The target is an SGNH hydrolase-type esterase domain-containing protein from Bacillota. The site is a mostly loop-built surface where acidic side chains lie among exposed hydrophobic ones, and the binder is a 124-residue nanobody, numbered sequentially rather than by an antibody scheme. All structures and outcomes here are computed, and none has been checked by experiment.

Target sequence: MKNVMIFGDSNTWGWDPSNDLVEVIKRWPDEVRWAGILQTELGDDFKVIPEGLNGRTTVWDDPIEEYRCGKDQIIPLLDTHAPLDLVIIMIGTNDLKCRYTVTAQDIANGASIVLDKTLAQVGAFGPNGPKVLLIAPPPLGPIEDGIFKFMFEGNREKSVQMAKFYQGVAESRGVPFFDASTVAKVSDIDGLHLGVDGHAALGKAVAAEVKKILG

Starting nanobody: QVQLVESGGGLVQPGGSLRLSCAASGFTFDDYIMGWFRQDPGKEREFVAALRGSGKSTAYADSVKGRFTISRDNAKNTLYLQMNNPKPEDTAVYYCARPKGFFYSASRRAPLYWGQGTQVTVSS

Predicted starting complex, target first:
Amino acid sequence: MKNVMIFGDSNTWGWDPSNDLVEVIKRWPDEVRWAGILQTELGDDFKVIPEGLNGRTTVWDDPIEEYRCGKDQIIPLLDTHAPLDLVIIMIGTNDLKCRYTVTAQDIANGASIVLDKTLAQVGAFGPNGPKVLLIAPPPLGPIEDGIFKFMFEGNREKSVQMAKFYQGVAESRGVPFFDASTVAKVSDIDGLHLGVDGHAALGKAVAAEVKKILG
Amino acid sequence: QVQLVESGGGLVQPGGSLRLSCAASGFTFDDYIMGWFRQDPGKEREFVAALRGSGKSTAYADSVKGRFTISRDNAKNTLYLQMNNPKPEDTAVYYCARPKGFFYSASRRAPLYWGQGTQVTVSS
């Protein structure tokens, strides 16, 4: 049994893009979410442990929603789910919120802090030591209206730039890298969250990456 | 000052069609995602369809996909729901809705403005 934890945000949690116009927040069913697709693709020799949190940032305290800072949460989660064979990190989209006022390079540096903390937590891993896959999240689509219109205003181009900096972070630490934009787009509905097709494509592609890393 | 007024409801036979309209006023119509909800007596409102301000992006409840079409005419400040091949289970009061604001917290619901509703009855 290989234990794989996914440290993610609302796209891992399974936020439904149609939530812009609901009274009660909807969440994709487990089998639709990319973490659930990953579990299905890997089969019973793997246990996928999804740790998605709506609004999770790399390193930024959210003064409005609170408790969103990924660097403060990664170590407790690693220890809770120990022993792990692989940690997949896909966060940084929420760092694009206008209230943080950071560059794509700042976001990638934030991801590097979470990555470095994960690699340093050697006791959370099995005898083969820490293994991490860093995923650059899919960039923003157009966010034309709805509750996220001004929250991410003007930051679509910045979101496209993130992948090159994430790749540099992964290369400098000698960890595998995957660019989610090569297989998945966010839904046109809110320009922010994955729809059914994006979840399926991401889960299947990451399953191939996990098999390369863990054999 | 935000007003949403539905019209076009009525009695329709299974397999027929009906078009609902929602006249909007008191805001810049093009700036807002708009939607249709419906409600049976004694039940919570359920989502039917949503359409972004550009008219390009839609979402539908699974129960109406392929049968209902949401559209808008931004020049007339009007939202539409084309109901093709209605079924008896589509009988409900239909409401037009708009978000009250642009702000959201993950811990909070997104409050909506509602119209007064229009009754659709699909004969059995």

At the outset, the binder's CDR2 faces the target's D20, E144 and D145. CDR1, CDR3 and two framework aromatics gather around target L21 and E23.

The first variant combines Y32R and G35L in CDR1, and predicted affinity is lower. Binder Y32 only grazes target D145, as G35 does L21, and the variant cannot be placed reliably. Leucine may crowd a position that had no side chain, but its effect cannot be separated from the arginine's.

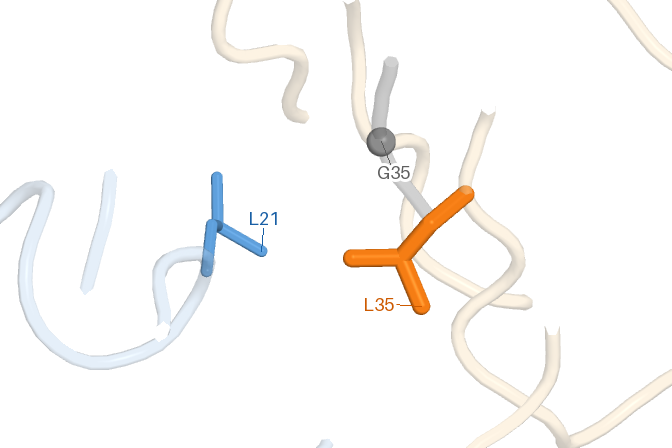
G35L beside target L21, with the old side chain in gray, the new one in orange and target residues in blue. Each close-up shows one of several predicted models, with close polar atoms joined by dashes; the text goes by what most predictions agree on, which may be fewer bonds.

With R52N, G53P and S57D in CDR2, the modelled interface deteriorates. Binder R52 forms salt bridges with target D20 and D145, the G53 backbone hydrogen-bonds to D145, and S57 bonds to the backbone of D188. No dependable pose emerges. Removing a positive charge and adding a negative one plausibly suits this acidic patch poorly, and proline has no backbone NH to donate.

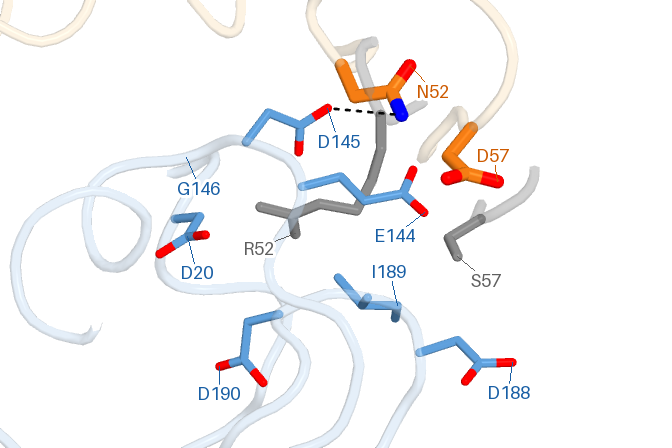
R52N and S57D with target D20, E144, D145, D188 and I189.

Predicted affinity decreases with Y32R, R52H and S54V. Histidine is shorter than arginine and mostly neutral, while valine lacks the hydroxyl that binder S54 offers target E144. Either loss could matter, though the model settles on no clear arrangement to show it.

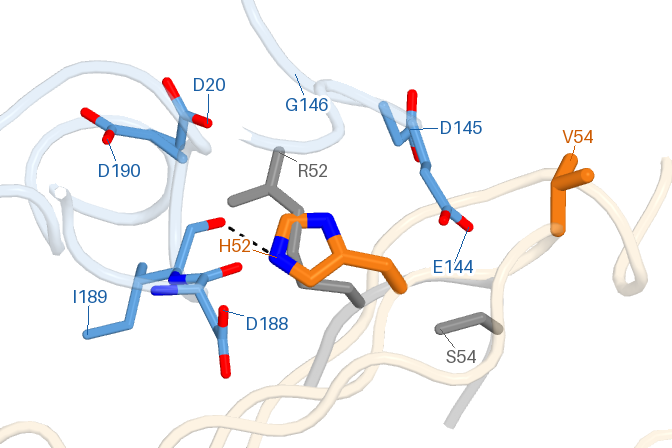
R52H and S54V with target D20, E144, D145 and I189.

Pairing I33V with R52L also lowers predicted affinity. Binder I33 rests on target L21, and valine shortens it by a carbon. Leucine at 52 offers no polar group to the aspartates that arginine engaged, a possible cost, although the variant's placement is uncertain.

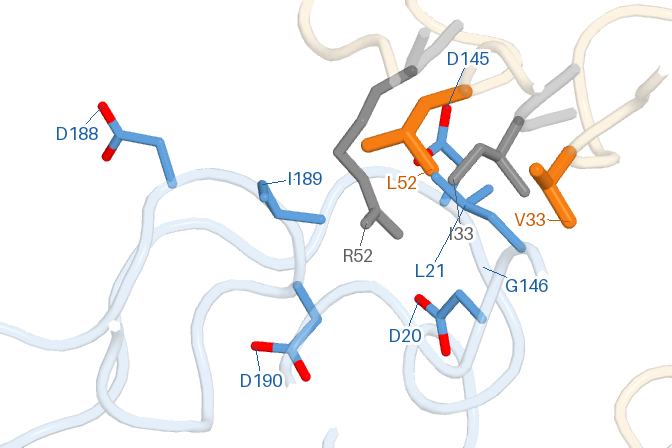
R52L and I33V with target D20, L21, D145 and I189.

M34L in CDR1 and G101P in CDR3 improve the modelled interface, and both are carried forward. Before and after, position 34 just brushes target L21 and position 101 just brushes I147. The nanobody shifts, giving up the packing of its A59 on target I189, F102 on F150 and Y104 on W15. These contacts do not explain the gain; proline may stiffen CDR3, or leucine may settle the domain's core.

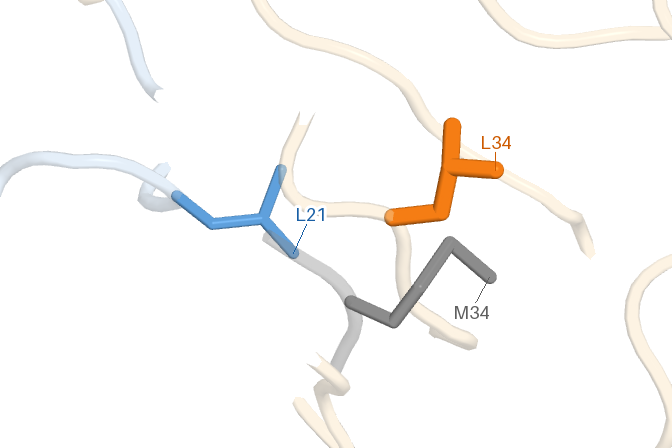
M34L near target L21.

The CDR3 mutations F103M, S105G and L112V make predicted affinity much lower. In the best design so far, F103 lies against target W15 and I147, S105 hydrogen-bonds to E65, and L112 covers L21. The variant, which docks in no convincing way, sheds an aromatic ring, a hydroxyl and some aliphatic reach at once, so the cost may be shared.

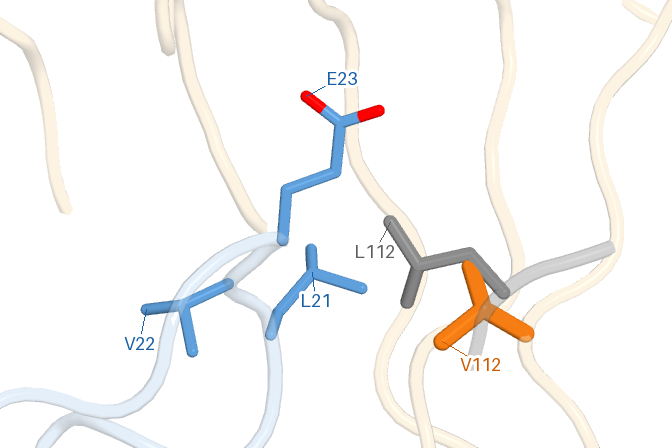
L112V with target L21, V22 and E23.

The modelled interface deteriorates with I33S and K100L. Serine gives up isoleucine's hydrophobic contact with target L21, and leucine removes a positive charge from a binder residue that only skims I147. With no trustworthy pose, neither mutation can be singled out.

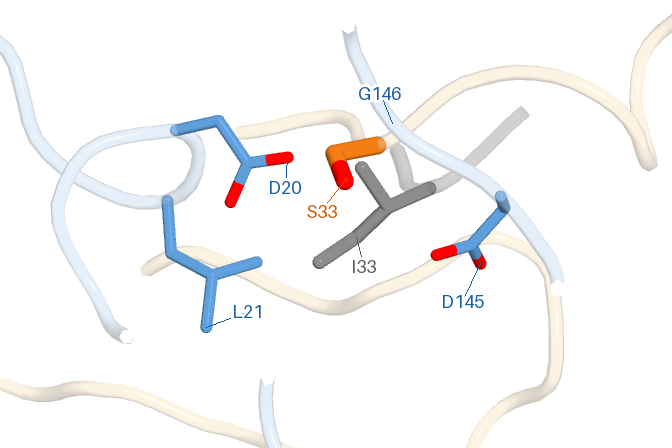
I33S with target D20, L21, D145 and G146.

When D30I, I33S and R52Y come together, predicted affinity increases greatly, and this becomes the best design so far. Binder Y52 gives up arginine's salt bridges, instead lying against target S18, D20, L21 and I189 and hydrogen-bonding to the S18 backbone. S33 sits lightly by D20 and L21, while I30 grazes E144 and D145, where the aspartate made no lasting contact.

Elsewhere, binder D31 gains a main-chain hydrogen bond with target G146, the S54 backbone bonds to D145, and K56 pairs with E144. I33S also appeared in the previous variant, so its setting seems to matter. Perhaps the small serine makes room for the ring, while losing D30 eases repulsion from the target's acids.

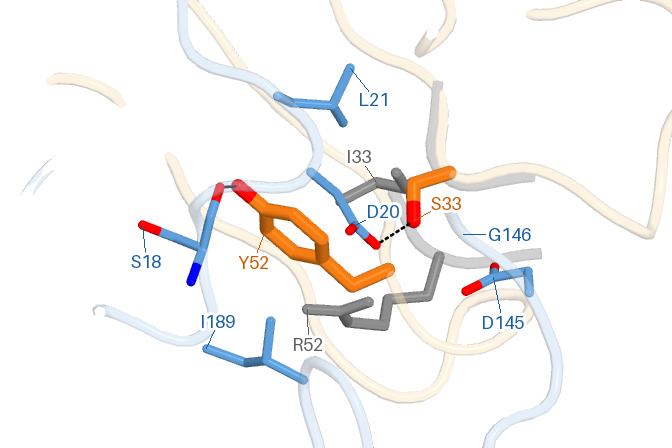
R52Y and I33S with target S18, D20, L21, D145 and I189.

S33P, L34M and Y52S sharply decrease predicted affinity, leaving no credible pose. Serine at 52 is too small to span target S18, L21 and I189 as tyrosine does, and proline may distort the binder's backbone beside D20. Position 34, only marginally in contact with L21, reverts at the same time.

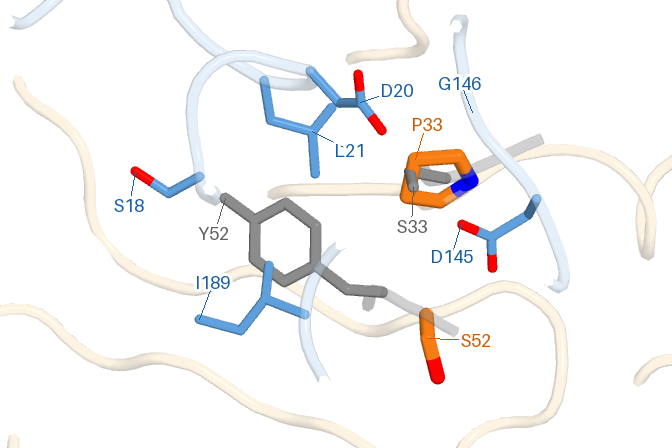
S33P and Y52S with target S18, D20, L21 and I189.

Predicted affinity is much lower with L34M, Y52R and T58A. The restored arginine again bridges target D20 and D145, M34 loses its light touch on L21, and A58 just reaches I189. The nanobody moves, gaining some packing on target V22 and E23, but its D31 loses the bond to G146, the salt bridge with K149 and the contact with F150. Arginine's ion pairs apparently do not make up for the arrangement seen with tyrosine, though the other two mutations may contribute.

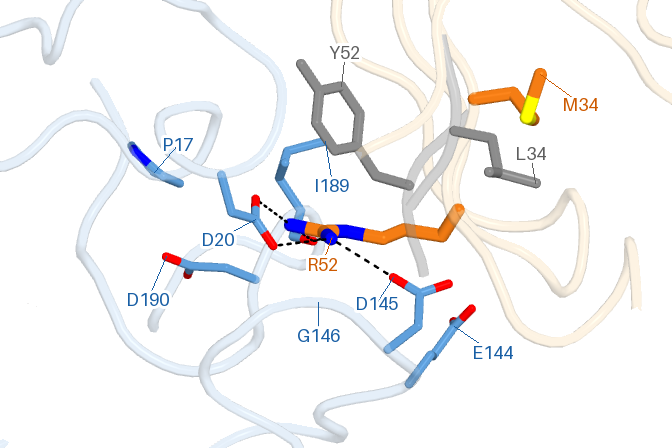
Y52R and L34M with target D20, E144, D145, I189 and D190.

Under S33R and A110G, the modelled interface deteriorates badly. Binder S33 sits between target D20, L21, D145 and G146, where arginine may be too bulky despite its complementary charge. A110 packs against V22 and shares a main-chain hydrogen bond with E23; glycine removes its methyl and may loosen the loop. The binding mode is too uncertain to confirm either idea.

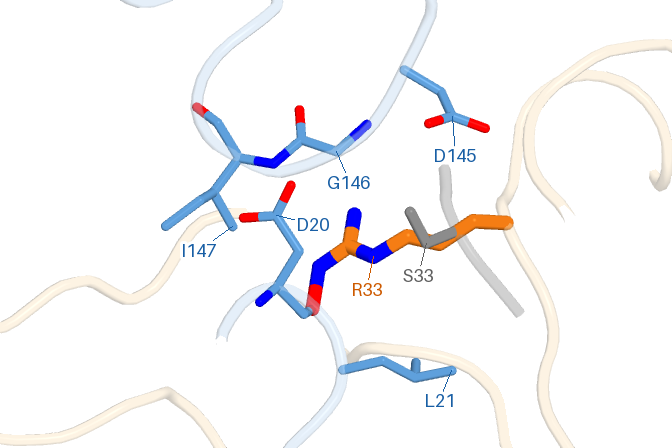
S33R with target D20, L21, D145 and G146.

K56I with L112N brings a large decrease in predicted affinity and no well-defined complex. Isoleucine cannot keep binder K56's salt bridge to target E144, and asparagine puts a polar amide where leucine rested on V22 and E23. Both are plausible costs.

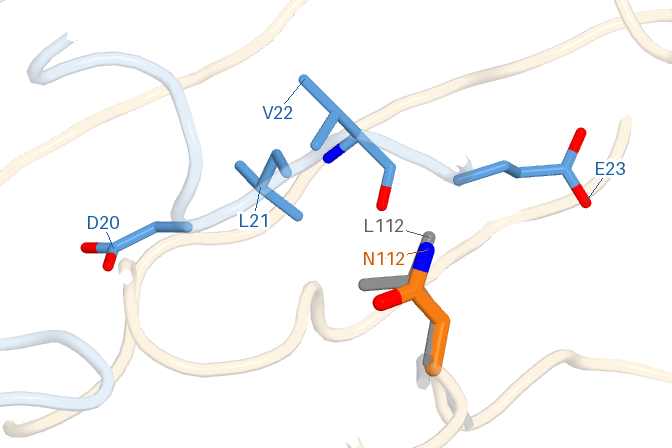
L112N with target D20, L21, V22 and E23.

G35W and S57R leave predicted affinity far lower. Both side chains find partners: W35 packs against target L21, and R57 trades serine's contact with I189 for P142, a salt bridge with E144 and a bond to the D188 backbone. But the nanobody is displaced, and its Y52 leaves target S18 while D31 loses its bond to G146. The added bulk seems to cost more than its contacts return.

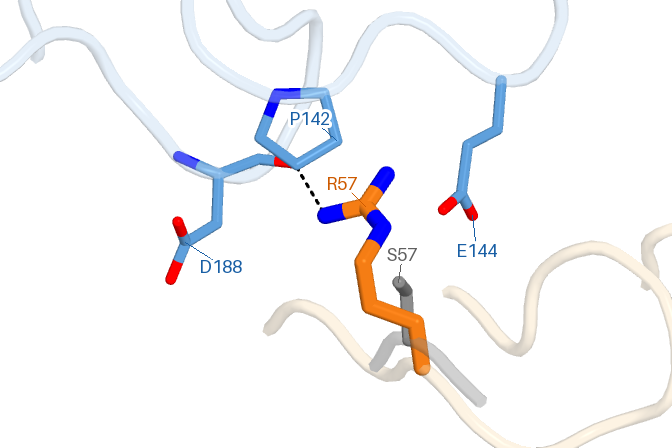
S57R with target P142, E144 and D188.

With K100D and P111R in CDR3, predicted affinity is higher, and both are kept. D100 loses lysine's faint contact with target I147, and R111 only brushes V22, where proline had no steady partner. Binder R72 now pairs with target D145, Y104 packs on I147 and the A106 backbone bonds to N54. Meanwhile binder R45, P99 and F102 lose contacts with E23, L21 and W15, respectively. The benefit looks indirect, perhaps a resettling of CDR3.

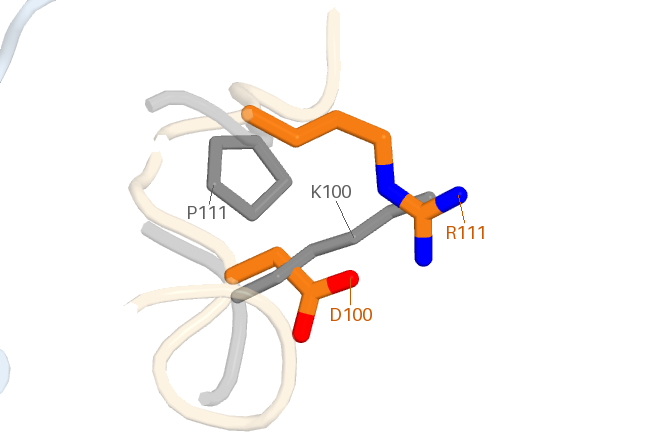
K100D and P111R, with no target residue close enough to be drawn.

P99I and S105P cause the modelled interface to deteriorate steeply. Binder P99 packs against target I147, and S105 lightly meets W15 and E65. Removing one proline and adding another probably reshapes CDR3, but no reliable pose shows how.

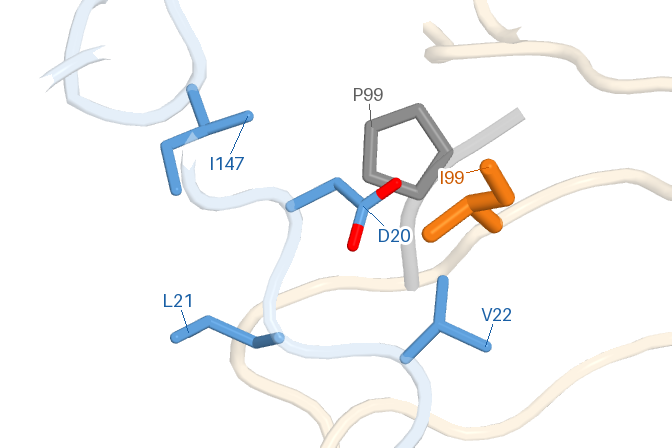
P99I with target D20, L21, V22 and I147.

The best design overall carries D30I, I33S, M34L, R52Y, K100D, G101P and P111R. Its interface is confidently modelled, and its predicted affinity is far higher than at the start.

Final nanobody: QVQLVESGGGLVQPGGSLRLSCAASGFTFIDYSLGWFRQDPGKEREFVAALYGSGKSTAYADSVKGRFTISRDNAKNTLYLQMNNPKPEDTAVYYCARPDPFFYSASRRARLYWGQGTQVTVSS

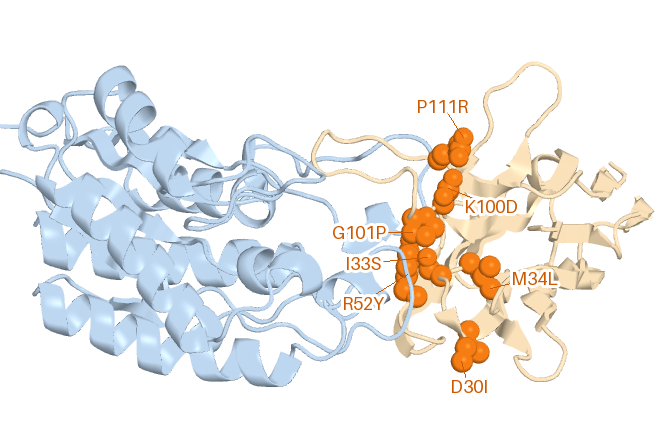
The final complex, with the target in pale blue, the binder in pale orange and side chains that differ from the start as orange spheres.

Against this target, the predictions favor tyrosine at binder position 52, spread over target S18, D20, L21 and I189, together with a small polar residue at 33, where serine ends up hydrogen-bonding to D20. They favor charge partners nearby: binder K56 for target E144, R72 for D145, and D31 for K149. Main-chain hydrogen bonds run from binder D31 to G146, and from G53 and S54 to D145.

The favored design also covers the target's hydrophobic residues, with binder F37, A110 and L112 on the stretch from L21 to I25, and P99, P101 and Y104 around I147. The predictions argue against added bulk at 33, 35 or 57, smaller or polar residues at 112, and moving CDR3's proline from 99 to 105. Extra salt bridges appear not to help when they come with a displaced CDR1. Every variant changes several residues, so these preferences are inferred from combinations.